Engineer: This site mixes charged and oily side chains along helices, with loops at the edges. How does a nanobody cover the oily part while satisfying the charges beside it? The target is the exodeoxyribonuclease 7 small subunit from Corynebacterium durum.

Target sequence: MNENAFPAVETLTYEAALAELIEIVKILELGQMGLDESLKYWERAEALSKRCEEHLAGARQRVETALGTDNGNDATT

Starting nanobody, numbered sequentially rather than by an antibody scheme: QVQLQESGGGLVQAGGSLRLSCAASERTSRILVMGWFRQGPGKEREFAAAITLLGGLTYYADSVKGRFTISRDNDKNTVYLQMNSLKPDDTAVYYCAASRDYIGTGADAESDYDYWGQGTQVTVSS

Co-folded model of the target and the binder:
């Protein structure tokens, strides 16, 4: 697995992470791979999904601050 | 087995434009990434651009960003490299490459490409 040629997931914008996640989902949907290969794609997709969620949580926080409400899922306590 | 056929190279003056084409043979439709590498005189082969065929994600080396545009024709497993504002430093043999695997963060990694073309010469004169 070559993980180091382009930016790490942690550096991706929301749009870049989402675009790559969609690419990987399309690859997994082809279904023409063995277990080890599919697990590598699945792990990357999970990391990208978390990155997208981080961006969305940040955007929700900004909206909630602007409107005076605070009900983020990960911050309910 | 995929065979790659490059075309469009030639001699051009600095500031000019060329469009390279690379067609993959119709032996298989599962090619996920296609790209271009180049090797200038006395240099190692370096990445120029790549595109994913399912989602159309593009990747560019910093040295060509803004001047080169990679594009695809999904129906023909063909990619194009539009090269604008060419400089003498762009003189190189340009190689088309293809991979049956997604190489997302590794699109610039030469070892991740399964198939290679013969190369087409691009010469940019001053």
């Amino acid at each position: 697995m070559n993980e180091n040629a382009f930016p790490a997931v942690e550096t991706l914008t929301y749009e870049a992470a989402l675009a790559e996640l969609i690419e990987i989902v399309k690859i997994l949907e082809l279904g023409q791979m063995g277990l080890d290969e599919s697990l590598k794609y699945w792990e990357r997709a999970e990391a990208l999904s978390k990155r997208c969620e981080e961006h969305l949580a940040g955007a929700r926080q900004r909206v909630e601050t602007a409107l005076g409400t605070d009900n983020g899922n990960d911050a309910t306590t | 087995q995929v065979q790659l056929q490059e075309s469009g190279g030639g001699l051009v003056q600095a500031g000019g434009s060329l469009r390279l084409s690379c067609a993959a043979s119709e032996r298989t439709s599962r090619i996920l990434v296609m790209g271009w590498f180049r090797q200038g005189p006395g240099k190692e082969r370096e990445f120029a651009a790549a595109i994913t065929l399912l989602g159309g994600l593009t990747y560019y080396a910093d040295s060509v960003k803004g001047r080169f545009t990679i594009s695809r024709d999904n129906d023909k497993n063909t990619v194009y490299l539009q090269m604008n504002s060419l400089k003498p430093d762009d003189t190189a043999v340009y190689y088309c490459a293809a991979s049956r695997d997604y190489i997302g963060t590794g699109a610039d990694a030469e070892s991740d490409y399964d198939y290679w073309g013969q190369g087409t010469q691009v010469t940019v004169s001053s």

Analyst: Every structure and outcome here is computed, and none has been measured. In the starting model, the binder's CDR1 reaches target Ile27 and Gln32, CDR2 runs from Ala19 to Ile27, and CDR3 lies between Glu20 and Tyr41.

Engineer: Round one is Thr52→Ser/Leu57→Asn, in CDR2. Binder Thr52 hydrogen-bonds to target Glu23, and Leu57 rests against Ala19 and Glu20. Which is predicted to bind more tightly, variant or starting design?

Analyst: The starting design, by prediction, so it remains the incumbent. The variant has no reliable placement. Both mutations remove nonpolar surface, which may matter, but their effects cannot be separated.

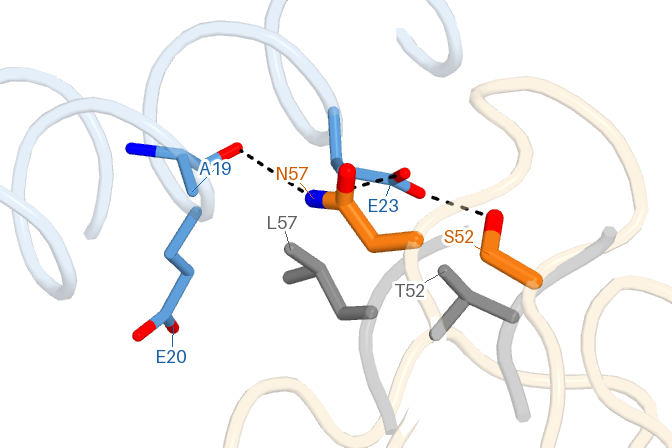
Thr52→Ser/Leu57→Asn near Ala19, Glu20 and Glu23, with old side chains gray, new ones orange and target residues blue. Only one of the repeated predictions is pictured each time, with dashes for its possible hydrogen bonds; the text follows the consensus of the predictions, so the two can differ.

Engineer: Leu54 in CDR2 touches target Lys26 and Ile27, and its backbone hydrogen-bonds to Lys26. Will Leu54→Gly strengthen modelled binding?

Analyst: No, predicted binding is about the same, and leucine stays. The pose shifts, the glycine backbone bonds to Glu23 and Lys26, and binder Asp101 and Ile103 reach target Tyr41. Those gains may offset the missing side chain.

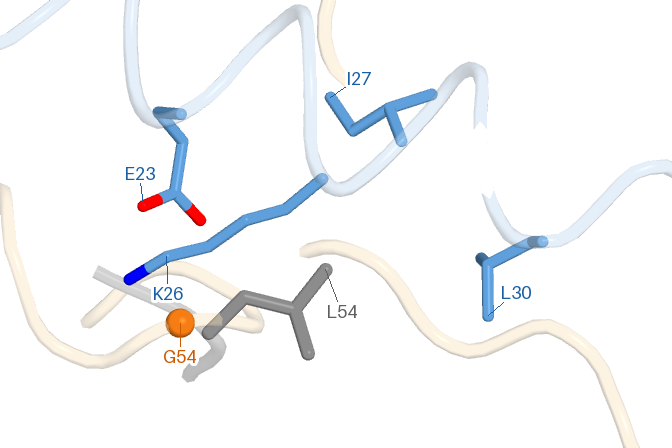
Leu54→Gly beside target Glu23, Lys26, Ile27 and Leu30.

Engineer: Gly104 in CDR3 only grazes target Glu20. Would Gly104→Phe be expected to raise or lower binding?

Analyst: Probably neither, and it is not adopted. The variant's position is uncertain, so there is no telling whether the ring finds a partner.

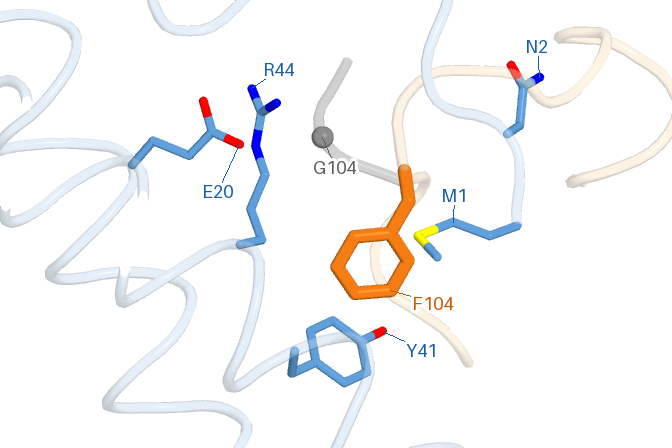
Gly104→Phe laid onto the earlier pose, near target Glu20, Tyr41 and Arg44.

Engineer: In CDR3, Gly106 has no consistent contact and Asp112 brushes target Asn2. What does Gly106→Asn/Asp112→His do?

Analyst: It enhances predicted binding and becomes the incumbent. Asn106 hydrogen-bonds to the backbone of target Ala5, while His112 holds no steady contact. Binder Asp101 gains a salt bridge to Lys40, though Leu54 and Tyr102 each lose a hydrogen bond. Gripping the target's N-terminal loop could help, as could shedding a negative charge near an acidic protein. This round cannot divide the credit.

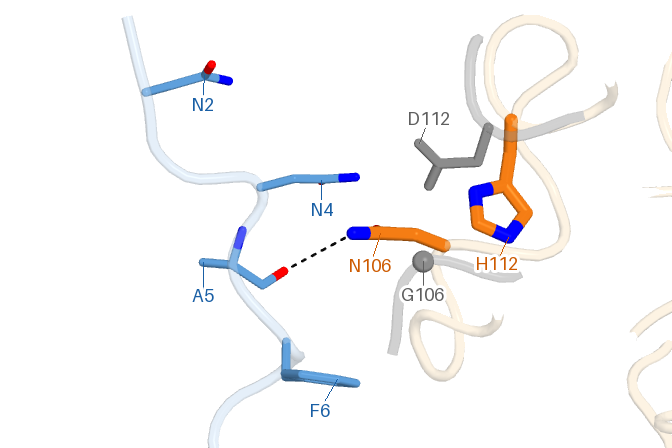
Gly106→Asn/Asp112→His beside target Asn2, Asn4, Ala5 and Phe6.

Engineer: Arg30 in CDR1 now touches target Leu30, bonds to the Gln32 backbone and forms a salt bridge with Glu37. How does Arg30→Ser compare with the incumbent?

Analyst: The incumbent is predicted to bind more tightly. Serine keeps none of those contacts, presumably because it lacks both arginine's reach and its positive charge.

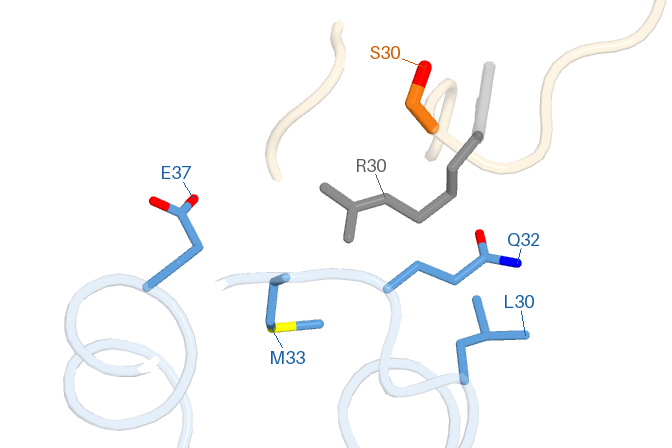
Arg30→Ser near target Leu30, Gln32, Met33 and Glu37.

Engineer: Binder Gly104 now sits at the fringe of target Phe6 and Pro7. Is Gly104→Leu predicted to engage the target more strongly?

Analyst: No, far less strongly in the model, with no dependable pose. Leucine may crowd the loop, although phenylalanine's neutral result in the earlier design argues against a simple size rule.

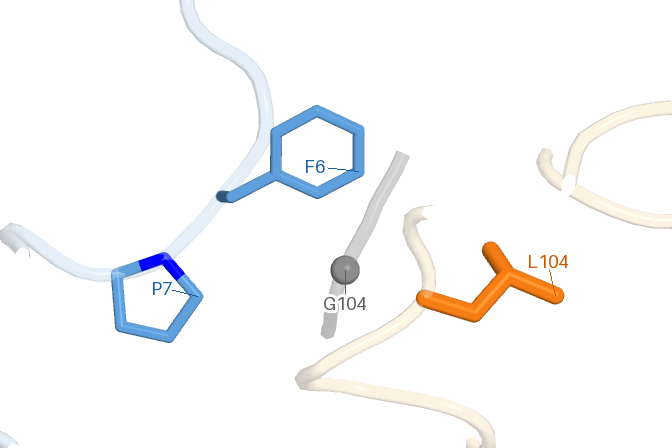
Gly104→Leu beside target Phe6 and Pro7.

Engineer: Tyr102 in CDR3 lies against target Phe6, Glu20, Glu23, Ile24 and Ile27, and its backbone bonds to Tyr41. Would Tyr102→Lys raise or lower predicted binding?

Analyst: Lower it sharply, most likely. The variant cannot be placed with confidence. Nearby glutamates might seem to invite lysine, but a flexible charged chain probably cannot reproduce tyrosine's fit over the isoleucines.

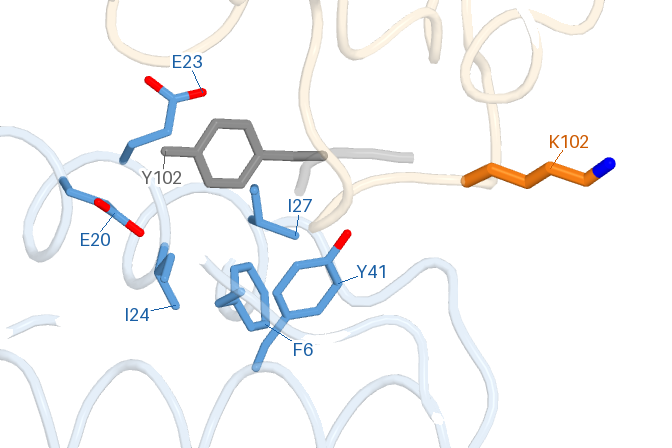
Tyr102→Lys laid onto the earlier pose, among target Phe6, Glu20, Glu23, Ile24, Ile27 and Tyr41.

Engineer: What does Gly104→Asn do, at that light contact with target Phe6 and Pro7?

Analyst: It greatly impairs predicted binding and leaves the pose unresolved. Polar and oily replacements both hurt this incumbent, so its CDR3 may rely on glycine's backbone freedom.

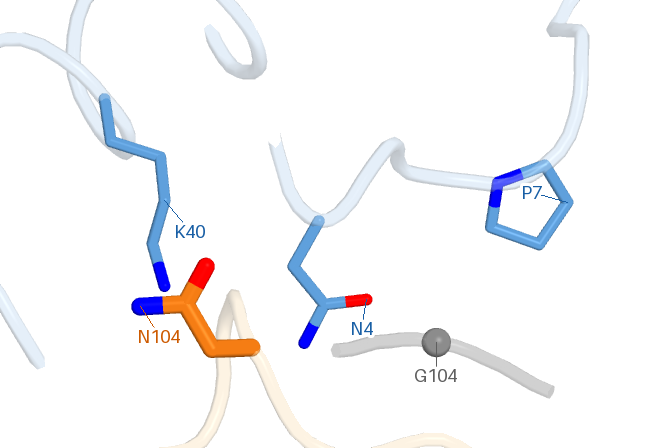
Gly104→Asn laid onto the earlier pose, near target Asn4, Pro7 and Lys40.

Engineer: Thr105 in CDR3 just brushes target Pro7. Which is expected to bind more tightly, Thr105→Ser or the incumbent?

Analyst: The variant, by prediction, and it takes over. Serine brushes Pro7 as before, while binder Leu57 loses a contact with Glu23. The contacts do not explain the gain.

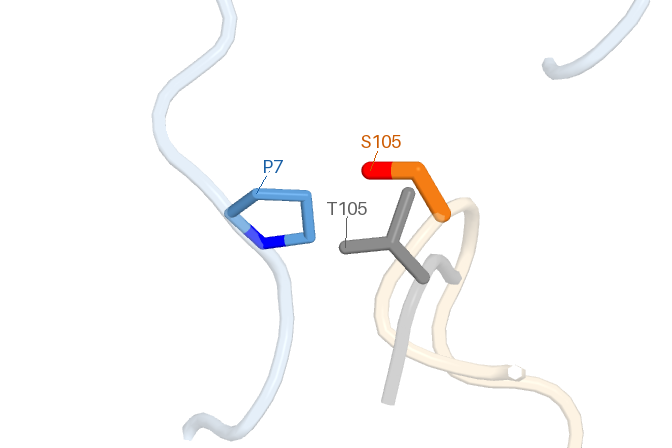
Thr105→Ser beside target Pro7.

Engineer: Binder Asn106 bonds to the target's Ala5 backbone and leans on Pro7. Will Asn106→Gly strengthen predicted binding?

Analyst: No, modelled binding is far weaker, with no trustworthy pose. This reversal isolates one mutation from round four and shows that the incumbent depends on asparagine, probably because its amide tethers the target's loop.

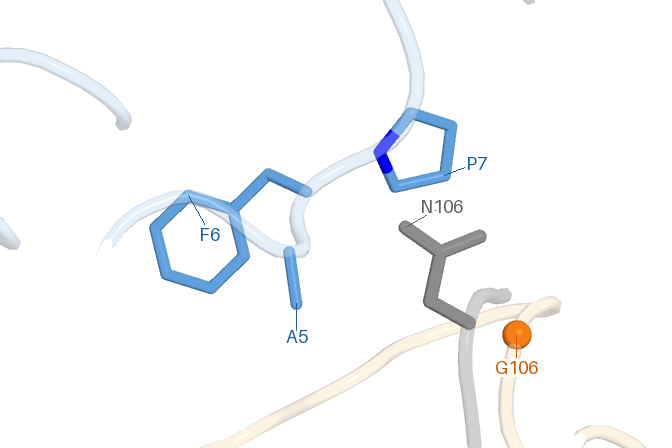
Asn106→Gly near target Ala5, Phe6 and Pro7.

Engineer: Binder Leu57 now contacts only target Ala19. Would Leu57→Tyr be expected to raise or lower binding?

Analyst: The prediction drops steeply, and the variant finds no convincing placement. A long, rigid ring may fit poorly where leucine meets the helix.

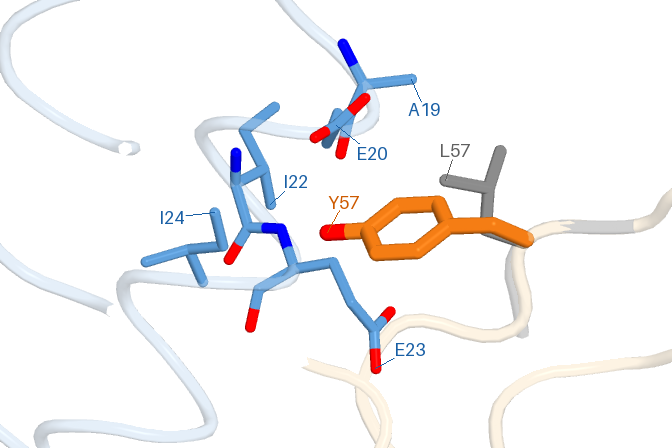
Leu57→Tyr laid onto the earlier pose, near target Ala19, Glu20, Ile22, Glu23 and Ile24.

Engineer: What does Leu57→Phe do at the same Ala19 contact?

Analyst: It severely impairs predicted binding. The ring touches Ala19 and adds Ile22, but binder Arg30 loses its contact with target Leu30. Since both rings fare badly, shape is a likelier problem than tyrosine's hydroxyl. An extra contact need not improve the interface.

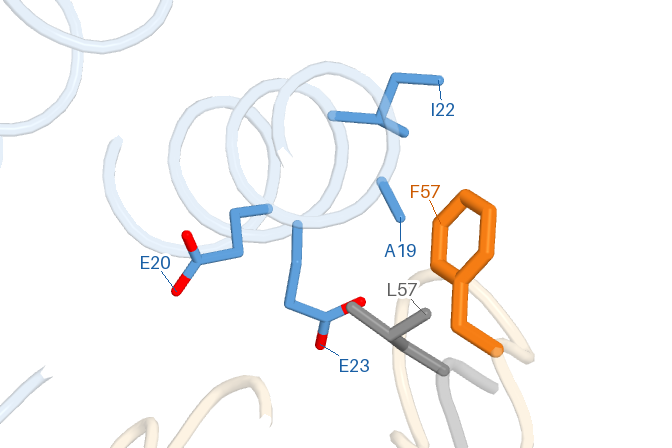
Leu57→Phe beside target Ala19, Glu20, Ile22 and Glu23.

Engineer: Leu32 in CDR1 nestles against target Ile27. Which is predicted to bind more tightly, Leu32→Phe or the incumbent?

Analyst: The incumbent, by a wide predicted margin. The variant's pose is uncertain. Both side chains are hydrophobic, so the ring may simply be too bulky here.

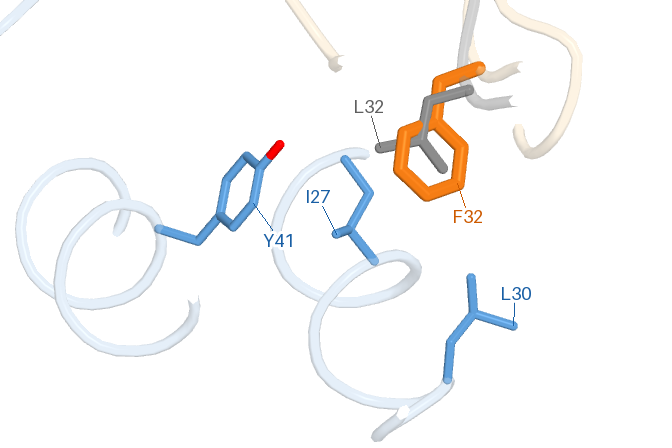
Leu32→Phe near target Ile27, Leu30 and Tyr41.

Engineer: Binder Thr52 sits against target Glu23 and hydrogen-bonds to it. Will Thr52→Lys give stronger modelled engagement?

Analyst: No, much weaker engagement is expected, and no clear pose emerges. Lysine offers the opposite charge, but may overshoot a partner that short threonine already reaches.

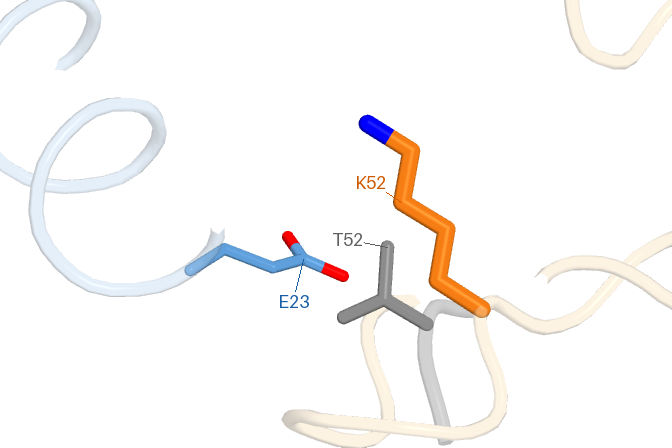
Thr52→Lys beside target Glu23.

Engineer: Would Tyr102→Phe raise or lower computed binding? The binder's tyrosine still spans target Phe6, Glu20, Glu23, Ile24 and Ile27, with its backbone bond to Tyr41.

Analyst: Lower it greatly, most likely, and the placement becomes unreliable. Only the hydroxyl is removed, so ring and polar tip both seem to matter. That hydroxyl may suit the acidic surroundings, but it shows no steady hydrogen bond in the incumbent, so the contacts leave the loss partly unexplained.

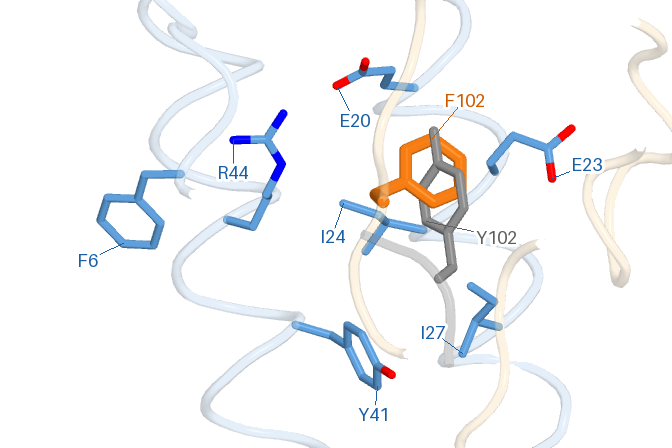
Tyr102→Phe among target Phe6, Glu20, Glu23, Ile24, Ile27, Tyr41 and Arg44.

Engineer: Binder Gly104 lightly touches target Phe6 and Glu20 at this point. What does Gly104→Ile do?

Analyst: It badly impairs predicted binding, without a settled pose. Branching beside the backbone may restrict the loop, consistent with a need for glycine's flexibility since round four.

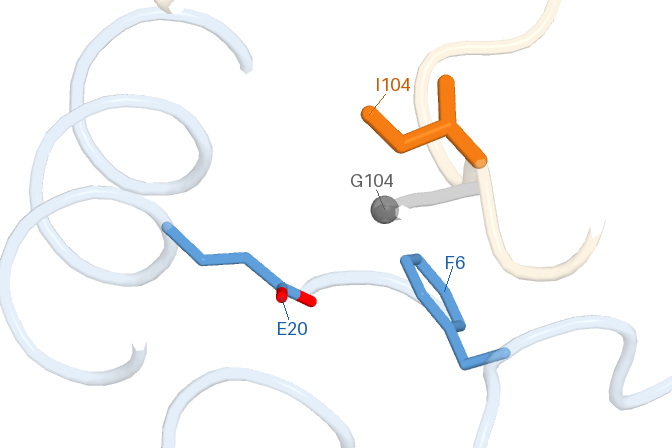
Gly104→Ile laid onto the earlier pose, near target Phe6 and Glu20.

Engineer: Binder Leu54 covers target Lys26, Ile27 and Leu30, while His112 grazes Ala5. How does Leu54→Phe/His112→Tyr compare with the incumbent?

Analyst: The incumbent is expected to bind far more tightly, and the variant has no credible pose. Either larger side chain could disturb the fit, so neither can be blamed alone.

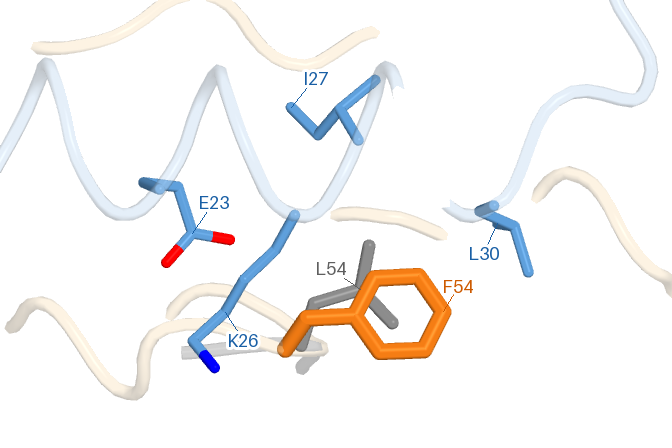
Leu54→Phe laid onto the earlier pose, near target Glu23, Lys26, Ile27 and Leu30.

Engineer: Ile103 in CDR3 rests on target Ala5. Is Ile103→Trp expected to engage the target more strongly?

Analyst: Yes, according to the prediction, and it becomes the incumbent. Tryptophan keeps Ala5 and adds Phe6 and Lys40, while binder Tyr102 gives up Phe6. The broad indole probably helps by spanning the N-terminal loop and the helix carrying Lys40.

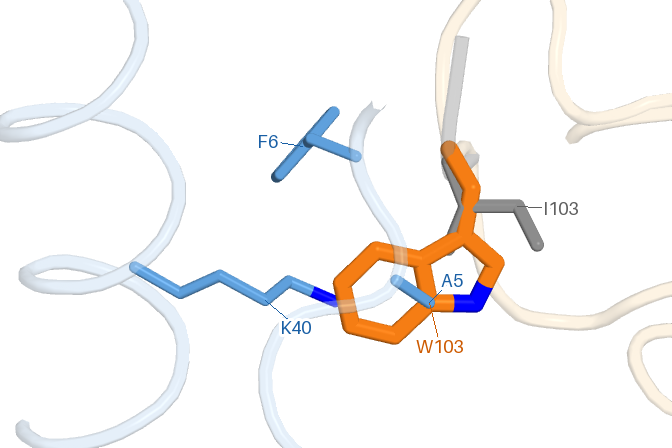
Ile103→Trp against target Ala5, Phe6 and Lys40.

Engineer: Which design is best overall?

Analyst: That one, carrying Ile103→Trp/Thr105→Ser/Gly106→Asn/Asp112→His, all in CDR3. It is predicted to bind far better than the start, with moderate confidence in its interface.

Final sequence: QVQLQESGGGLVQAGGSLRLSCAASERTSRILVMGWFRQGPGKEREFAAAITLLGGLTYYADSVKGRFTISRDNDKNTVYLQMNSLKPDDTAVYYCAASRDYWGSNADAESHYDYWGQGTQVTVSS

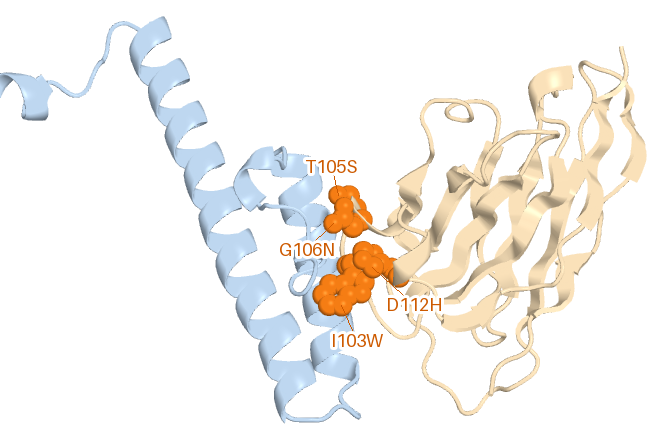
The final complex, with the target pale blue, the binder pale orange and side chains that differ from the start as orange spheres.

Engineer: So what does this target want from a binder?

Analyst: The predictions favor tyrosine at binder position 102, over target Glu20, Glu23, Ile24 and Ile27. Around it, they favor a broad aromatic at 103 against Ala5, Phe6 and Lys40, asparagine at 106 for the Ala5 backbone, and serine over threonine at 105. Arg30 supplies a long positive side chain for target Glu37, and Asp101 pairs with Lys40 despite lying near Glu37 itself. Along the helix, they favor a short hydrogen-bonding threonine at 52 for Glu23 and leucines at 32 and 57, while 54 tolerated glycine in the starting design.

They argue against rings at 32 or 57, lysine at 52 or 102 merely because glutamate is near, removing Tyr102's hydroxyl, and replacing Gly104 in the improved CDR3.